Mutating a nanobody against a betaproteobacterial ATP-binding protein

The starting design was a nanobody (VHH) of 123 residues, and the prediction found no settled way for it to sit on its target, an ATP-binding protein from Betaproteobacteria. The target sequence may represent a single domain of that protein. All structures and binding outcomes described here were computed, and none was measured.

Target sequence: MHWRIFCECAQDRNVIFYYEGYFSQTIIAAVSDAVKMRTEQVGAANTTRRKLFSSFIEMTQNIIHYSVDAYVTQDNRQFNNEVRHGSICISTQAGRFYLHCANPVNAAVAHQLQQKLEHLRSLTIDDIKREYKRTLRSETPDDSKGAGLGLLTVARDASAPLEFEFTPIENSDHMLFYLKATI

Starting design: QVQLVESGGGLVQAGGSLRLSCAASGATVDDLFITWFRQAPGKEREFVAAVSAYSSGTTYLPSVKGRFTISRDNAKNTVYLQMSSLKPEDTAVYYCGGADTLADFLGGKYNYWGQGTQVTVSS

Residues are numbered sequentially along each chain, not by an antibody scheme. Each trial made two mutations in the binder's recognition loops (CDR1, CDR2 or CDR3) and was compared with the current lead, the best design up to that point.

1. The CDR2 mutations S52N and G57N came out behind the starting design in the prediction. Both introduced a polar amide, and the second gave up glycine's backbone freedom. Neither design had a reliable placement on the target, so contacts could not explain the difference, and the pair was dropped.

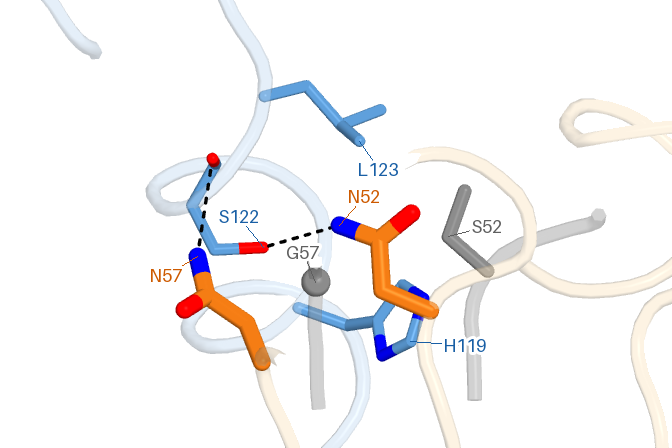
S52N and G57N with target His119, Ser122 and Leu123, showing old side chains in gray, new ones in orange and target residues in blue. Throughout, dashed lines are the polar contacts of just the one model drawn; the description keeps to bonds found in a majority of the models.

2. L102T and K109S, in CDR3, also fell behind the starting design. They exchanged a hydrophobic side chain and a positively charged one for small hydroxyl-bearing residues. The binder still had no defined site, which left the cause open.

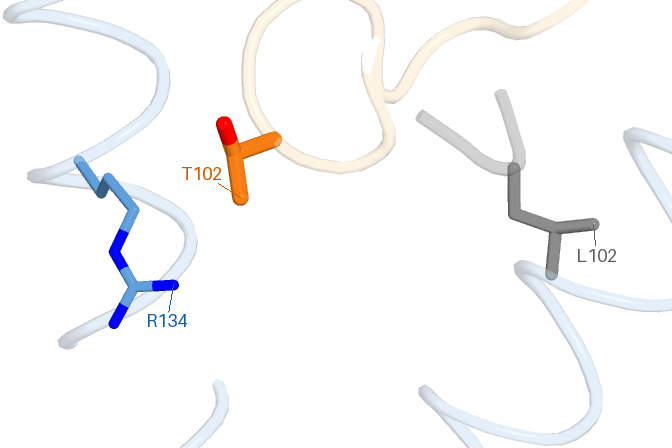
L102T with target Arg134, the old binder laid onto the new pose.

3. With L106W and Y110N, the design again came out behind in the prediction. CDR3 gained a bulky aromatic group at one position and lost one at another, without settling onto the target. Neither mutation was kept.

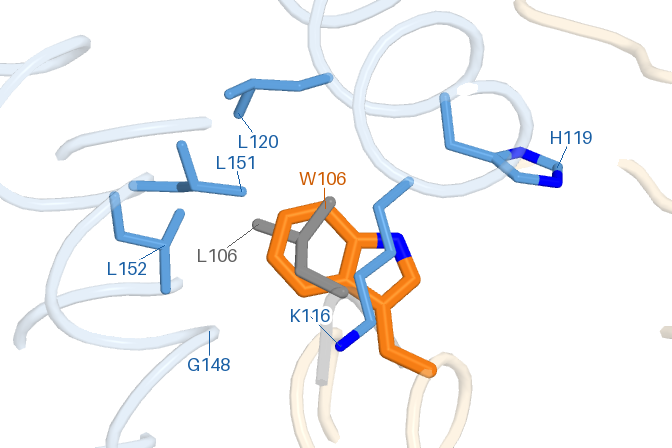
L106W with target residues including Lys116, Leu120, Gly148 and Leu152.

4. S55M in CDR2 and A103L in CDR3 put the variant behind the starting design. Both added hydrophobic bulk, which generally helps only where a matching surface can bury it. No dependable interface emerged to show such a match.

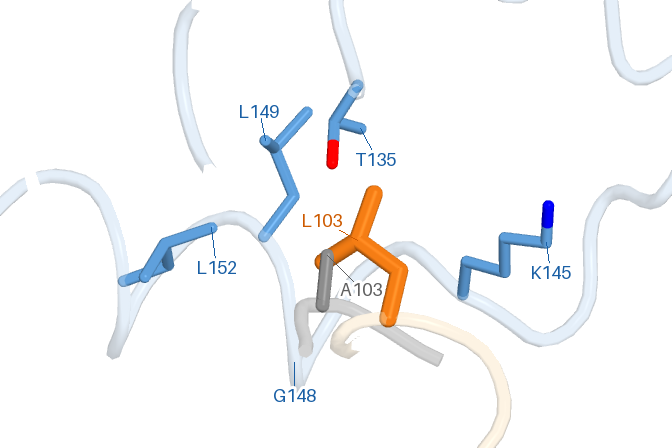
A103L with target Thr135, Lys145, Gly148, Leu149 and Leu152.

5. The CDR3 pair D100N and F105L came out about level with the starting design, which remained the current lead. One mutation removed a negative charge, and the other replaced an aromatic ring with a smaller hydrophobic group. A tie between two poorly placed designs said little about either position.

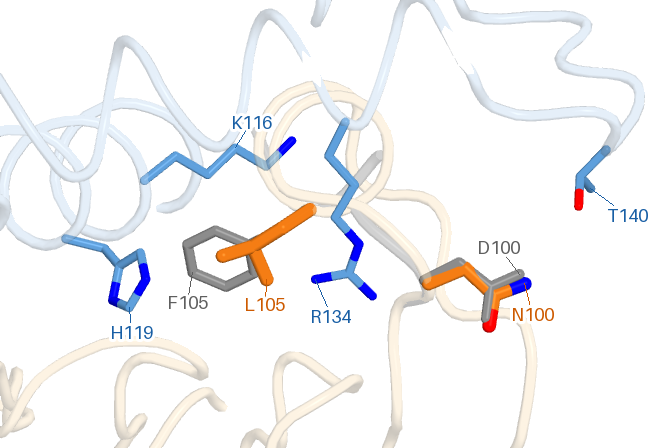
F105L and D100N with target Lys116, His119, Arg134 and Thr140.

6. F33Y in CDR1, combined with L106V in CDR3, finished behind in the prediction and was discarded. Adding a hydroxyl to the ring and shortening the leucine left the binder's position uncertain, so there were no trustworthy contacts to compare.

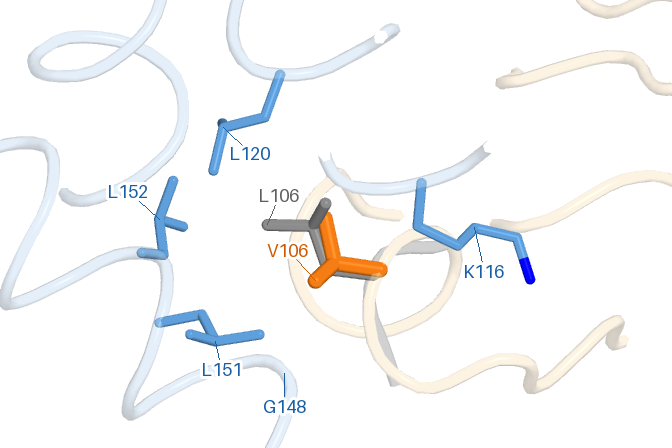
L106V with target Lys116, Leu120, Gly148, Leu151 and Leu152.

7. F33L in CDR1 and G108D in CDR3 came out far ahead in the prediction, and this design became the current lead. The binder now had a well-defined position on a largely helical surface. Its new Asp108 lay against target Lys116 and formed a salt bridge with it, whereas its Leu33 only grazed target His119. The charge pair, which glycine could not supply, was the likelier source of the gain, although the trial did not separate the two mutations.

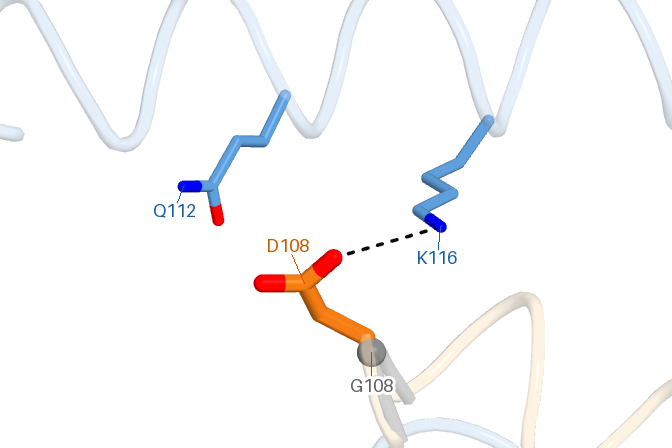
G108D with target Gln112 and Lys116.

8. G57A in CDR2 and A103S in CDR3 left the design far behind the current lead. Binder Gly57 had lightly brushed target His119, Ser122 and Leu123, while binder Ala103 had nestled against target Thr135 and Leu149. Small as the mutations were, the defined placement was lost. A hydroxyl at 103 may have suited that partly hydrophobic spot poorly, or position 57 may have had no room for a side chain.

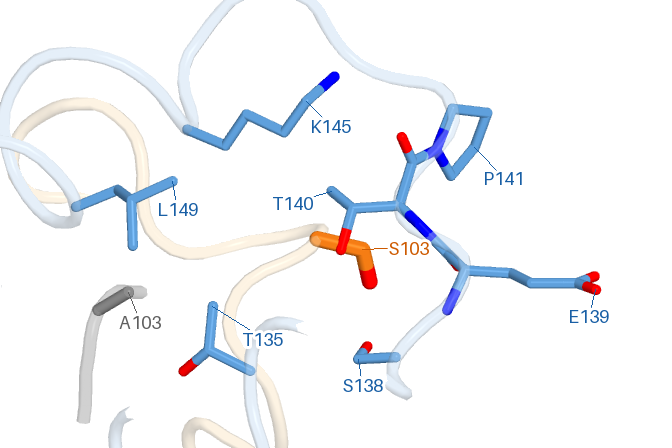
A103S with target residues including Thr135 and Leu149, the variant laid onto the earlier design's pose.

9. The variant carrying T59M in CDR2 and L106V in CDR3 came out far behind. In the current lead, Thr59 rested against target Glu118 and His119 and hydrogen-bonded to both the backbone and the side chain of that histidine. Binder Leu106 fitted among target Lys116, Leu120, Gly148 and Leu152. Methionine lacks threonine's hydroxyl and valine lacks leucine's reach, so either could have explained why the variant no longer docked convincingly.

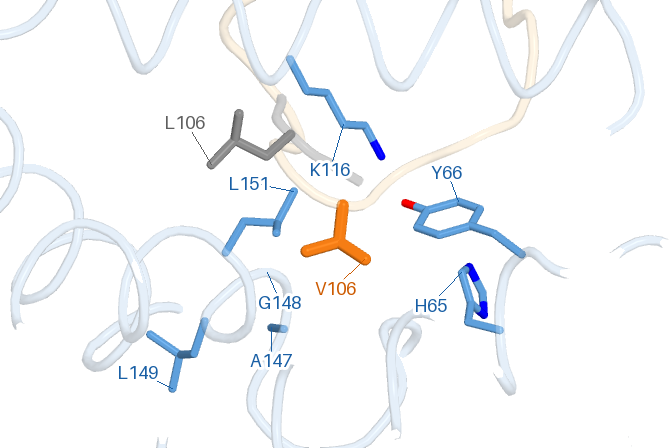
L106V with target residues including Tyr66, Lys116, Gly148 and Leu149.

10. Y54R and S56D, both in CDR2, came out ahead in the prediction and were carried forward. Binder Tyr54 had leaned on target Arg134 and hydrogen-bonded to it. The new Arg54 instead brought a positive charge close to that positive residue, and position 56 made no consistent target contact as either serine or aspartate. These contacts did not explain the improvement.

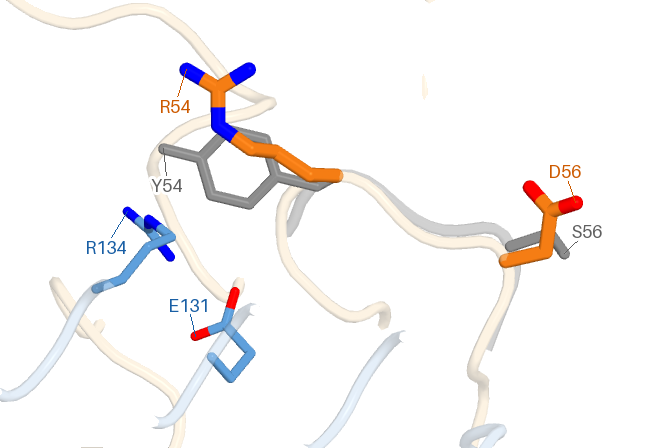
Y54R and S56D with target Glu131 and Arg134.

11. In CDR3, A103R and D108Y sent the design far behind the current lead. Tyrosine removed the charge that had paired with target Lys116, while arginine put a long, charged chain where alanine's methyl group had met target Thr135 and Leu149. The variant had no reliable placement, plausibly because of the lost salt bridge, crowding at 103, or both.

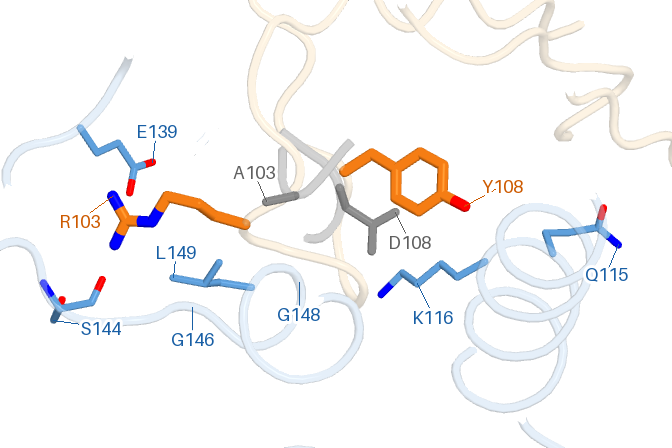
D108Y and A103R with target residues including Lys116 and Leu149, the variant laid onto the earlier design's pose.

12. V51I in CDR2 and D108I in CDR3 likewise came out far behind. Binder Val51 had made only marginal contact with target His119, whereas binder Asp108 had supplied the salt bridge to target Lys116. Once again, a design without that aspartate failed to settle on the target. This strengthened the case for the charge pair, though harm from the larger residue at 51 could not be excluded.

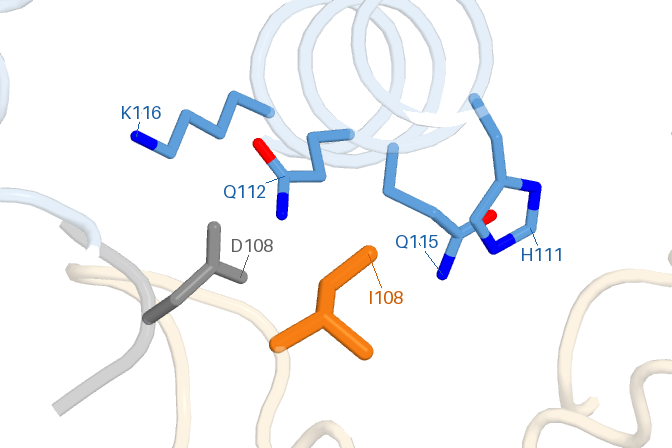
D108I with target His111, Gln112, Gln115 and Lys116.

13. The prediction placed the CDR3 mutations T101K and A103W far behind the current lead. Binder Thr101 had skimmed target Glu131, Arg134, Thr135 and Ser138, and binder Ala103 had sat against target Thr135 and Leu149. Afterwards the binding position was uncertain. Tryptophan may have been too large for the site, although the lysine could also have contributed. Designs with leucine, serine, arginine or tryptophan at 103 had all lost ground, consistent with a preference for something both small and nonpolar.

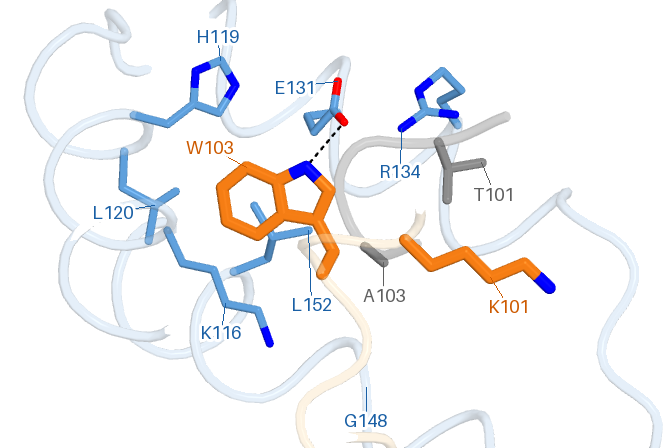
A103W and T101K with target residues including His119, Glu131, Arg134 and Leu152.

14. D31S in CDR1 and A53S in CDR2 came out behind and were not kept. Binder residue 31 retained its hydrogen bond to target Arg134, made through its own backbone. Binder Ser53 gained hydrogen bonds to target Glu131 and Arg134, which alanine had scarcely touched, so the contacts alone did not account for the setback. Possibly the new bonds failed to repay the cost of displacing water, or the aspartate's charge had been useful near the target arginine.

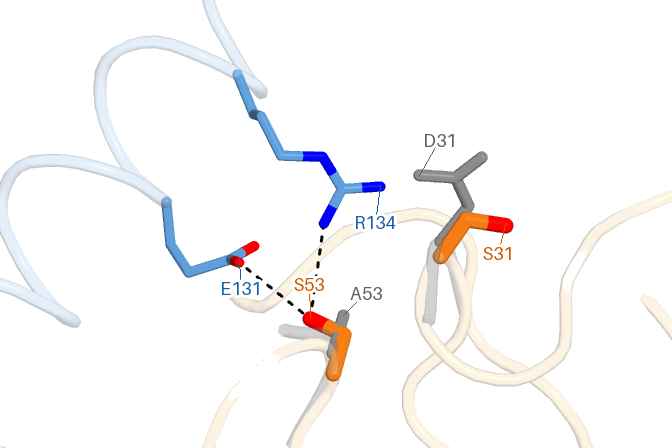
A53S and D31S with target Glu131 and Arg134.

15. L33F in CDR1 and V51A in CDR2 moved the design ahead in the prediction, making it the current lead. Where Leu33 had grazed target His119, the restored phenylalanine lay against target Glu131. Binder Ala51, like the valine before it, only brushed target His119. Elsewhere, binder Arg54 gained a salt bridge to target Glu131 while also approaching the like charge of target Arg130, and binder Asp31 and Asp100 lost their backbone hydrogen bonds to target Arg134. Closer engagement of the glutamate may have outweighed those costs, but neither mutation could be credited alone. Leu33 had proved dispensable here, which further pointed to G108D as the important change in trial 7.

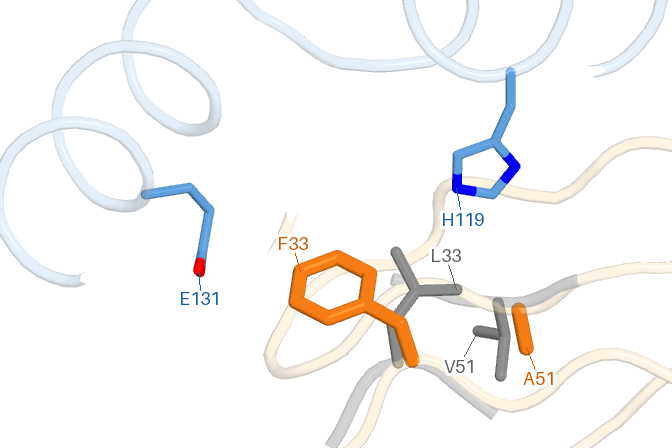
L33F and V51A with target His119 and Glu131.

16. With L106D and G107R at adjacent CDR3 positions, the variant came out far behind the current lead. Binder Leu106 had occupied the patch formed by target Lys116, Leu120, Gly148 and Leu152, with binder Gly107 just reaching target Gly148. The mutated binder had no clear placement. Burying a carboxylate among leucines was probably costly, and arginine in place of glycine may also have crowded or reshaped the loop.

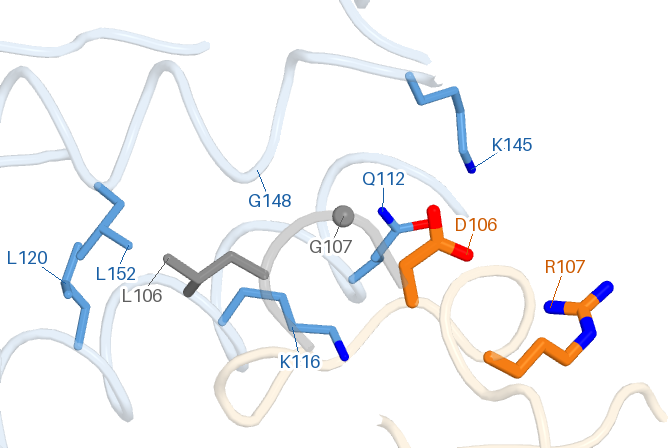
L106D and G107R with target residues including Leu120, Gly148 and Leu152, the variant laid onto the earlier design's pose.

17. D104V and L106Y, again in CDR3, ended far behind in the prediction. The binder lost its defined position, and since its Asp104 had made no lasting target contact, suspicion fell mainly on the loss of its well-seated Leu106. An effect of valine on loop shape remained possible. Every design that replaced this leucine, whether with a shorter, aromatic or charged residue, had trailed, suggesting that shape mattered as well as hydrophobicity.

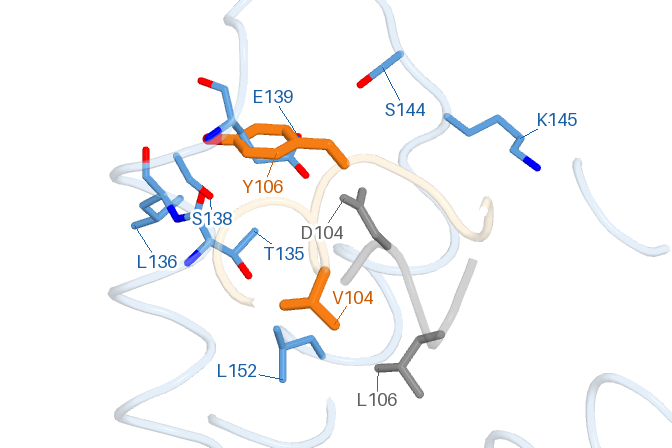
L106Y and D104V with target residues including Thr135, Lys145 and Leu152, the variant laid onto the earlier design's pose.

18. T59I in CDR2 and F105E in CDR3 came out far behind, leaving the current lead unchanged. Binder Thr59 had hydrogen-bonded to target His119. Binder Phe105 had lain across target Lys116 and His119, with its backbone hydrogen-bonded to the lysine. The variant could not be placed reliably. Isoleucine kept threonine's branching but, like methionine earlier, lacked its hydroxyl, while glutamate removed a broad aromatic surface. Either loss could have undone the fit around the histidine.

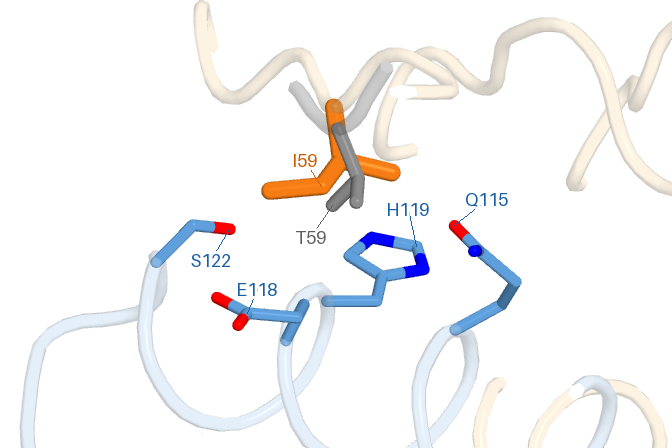
T59I with target Gln115, Glu118, His119 and Ser122.

The best design overall came from trial 15. It differed from the start by V51A, Y54R, S56D and G108D, position 33 having returned to phenylalanine. It came out far ahead of the starting design in the prediction, with a confidently modelled interface.

Final design: QVQLVESGGGLVQAGGSLRLSCAASGATVDDLFITWFRQAPGKEREFVAAASARSDGTTYLPSVKGRFTISRDNAKNTVYLQMSSLKPEDTAVYYCGGADTLADFLGDKYNYWGQGTQVTVSS

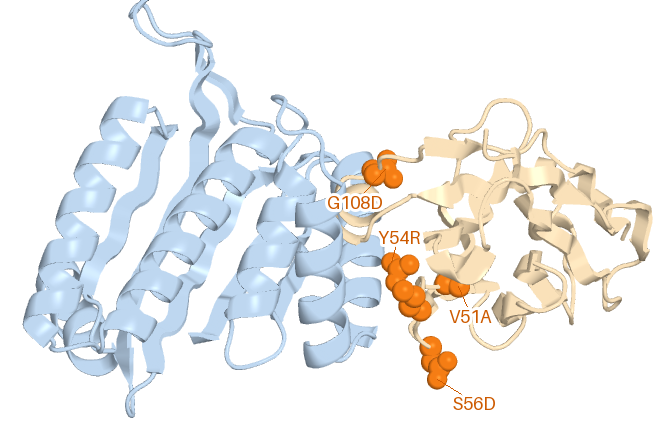
The whole final complex, with the target in pale blue, the binder in pale orange and the side chains that differ from the start as orange spheres.

Against this target, the predictions favored a CDR3 that combined close nonpolar packing with a charge pair. Binder Asp108 formed a salt bridge with target Lys116, which was also hydrogen-bonded by binder Tyr110 and the backbone of binder Phe105. The packing favored a hydrophobic residue at 105 against target Lys116 and His119, leucine at 106 against target Leu120, Gly148 and Leu152, and a small nonpolar residue at 103 against target Thr135 and Leu149. Binder Leu102 extended this surface to target Leu123, Glu131 and Leu152.

Outside CDR3, the favored design offered target His119 hydrogen bonds from the small polar residues Ser52 and Thr59. It met target Glu131 with the ring of Phe33 and the positive charge of Arg54, despite the target arginines nearby, and its framework Phe47 rested on target Gln115.

The predictions disfavored designs that removed the acid at binder position 108 or the hydroxyl at 59, added bulk or polarity at 103, put an acid at 105, or replaced Leu106 or Gly57. Because mutations always came in pairs, these preferences were inferences, best supported at 59, 103, 106 and 108, where different replacements agreed with each other and with the modelled contacts.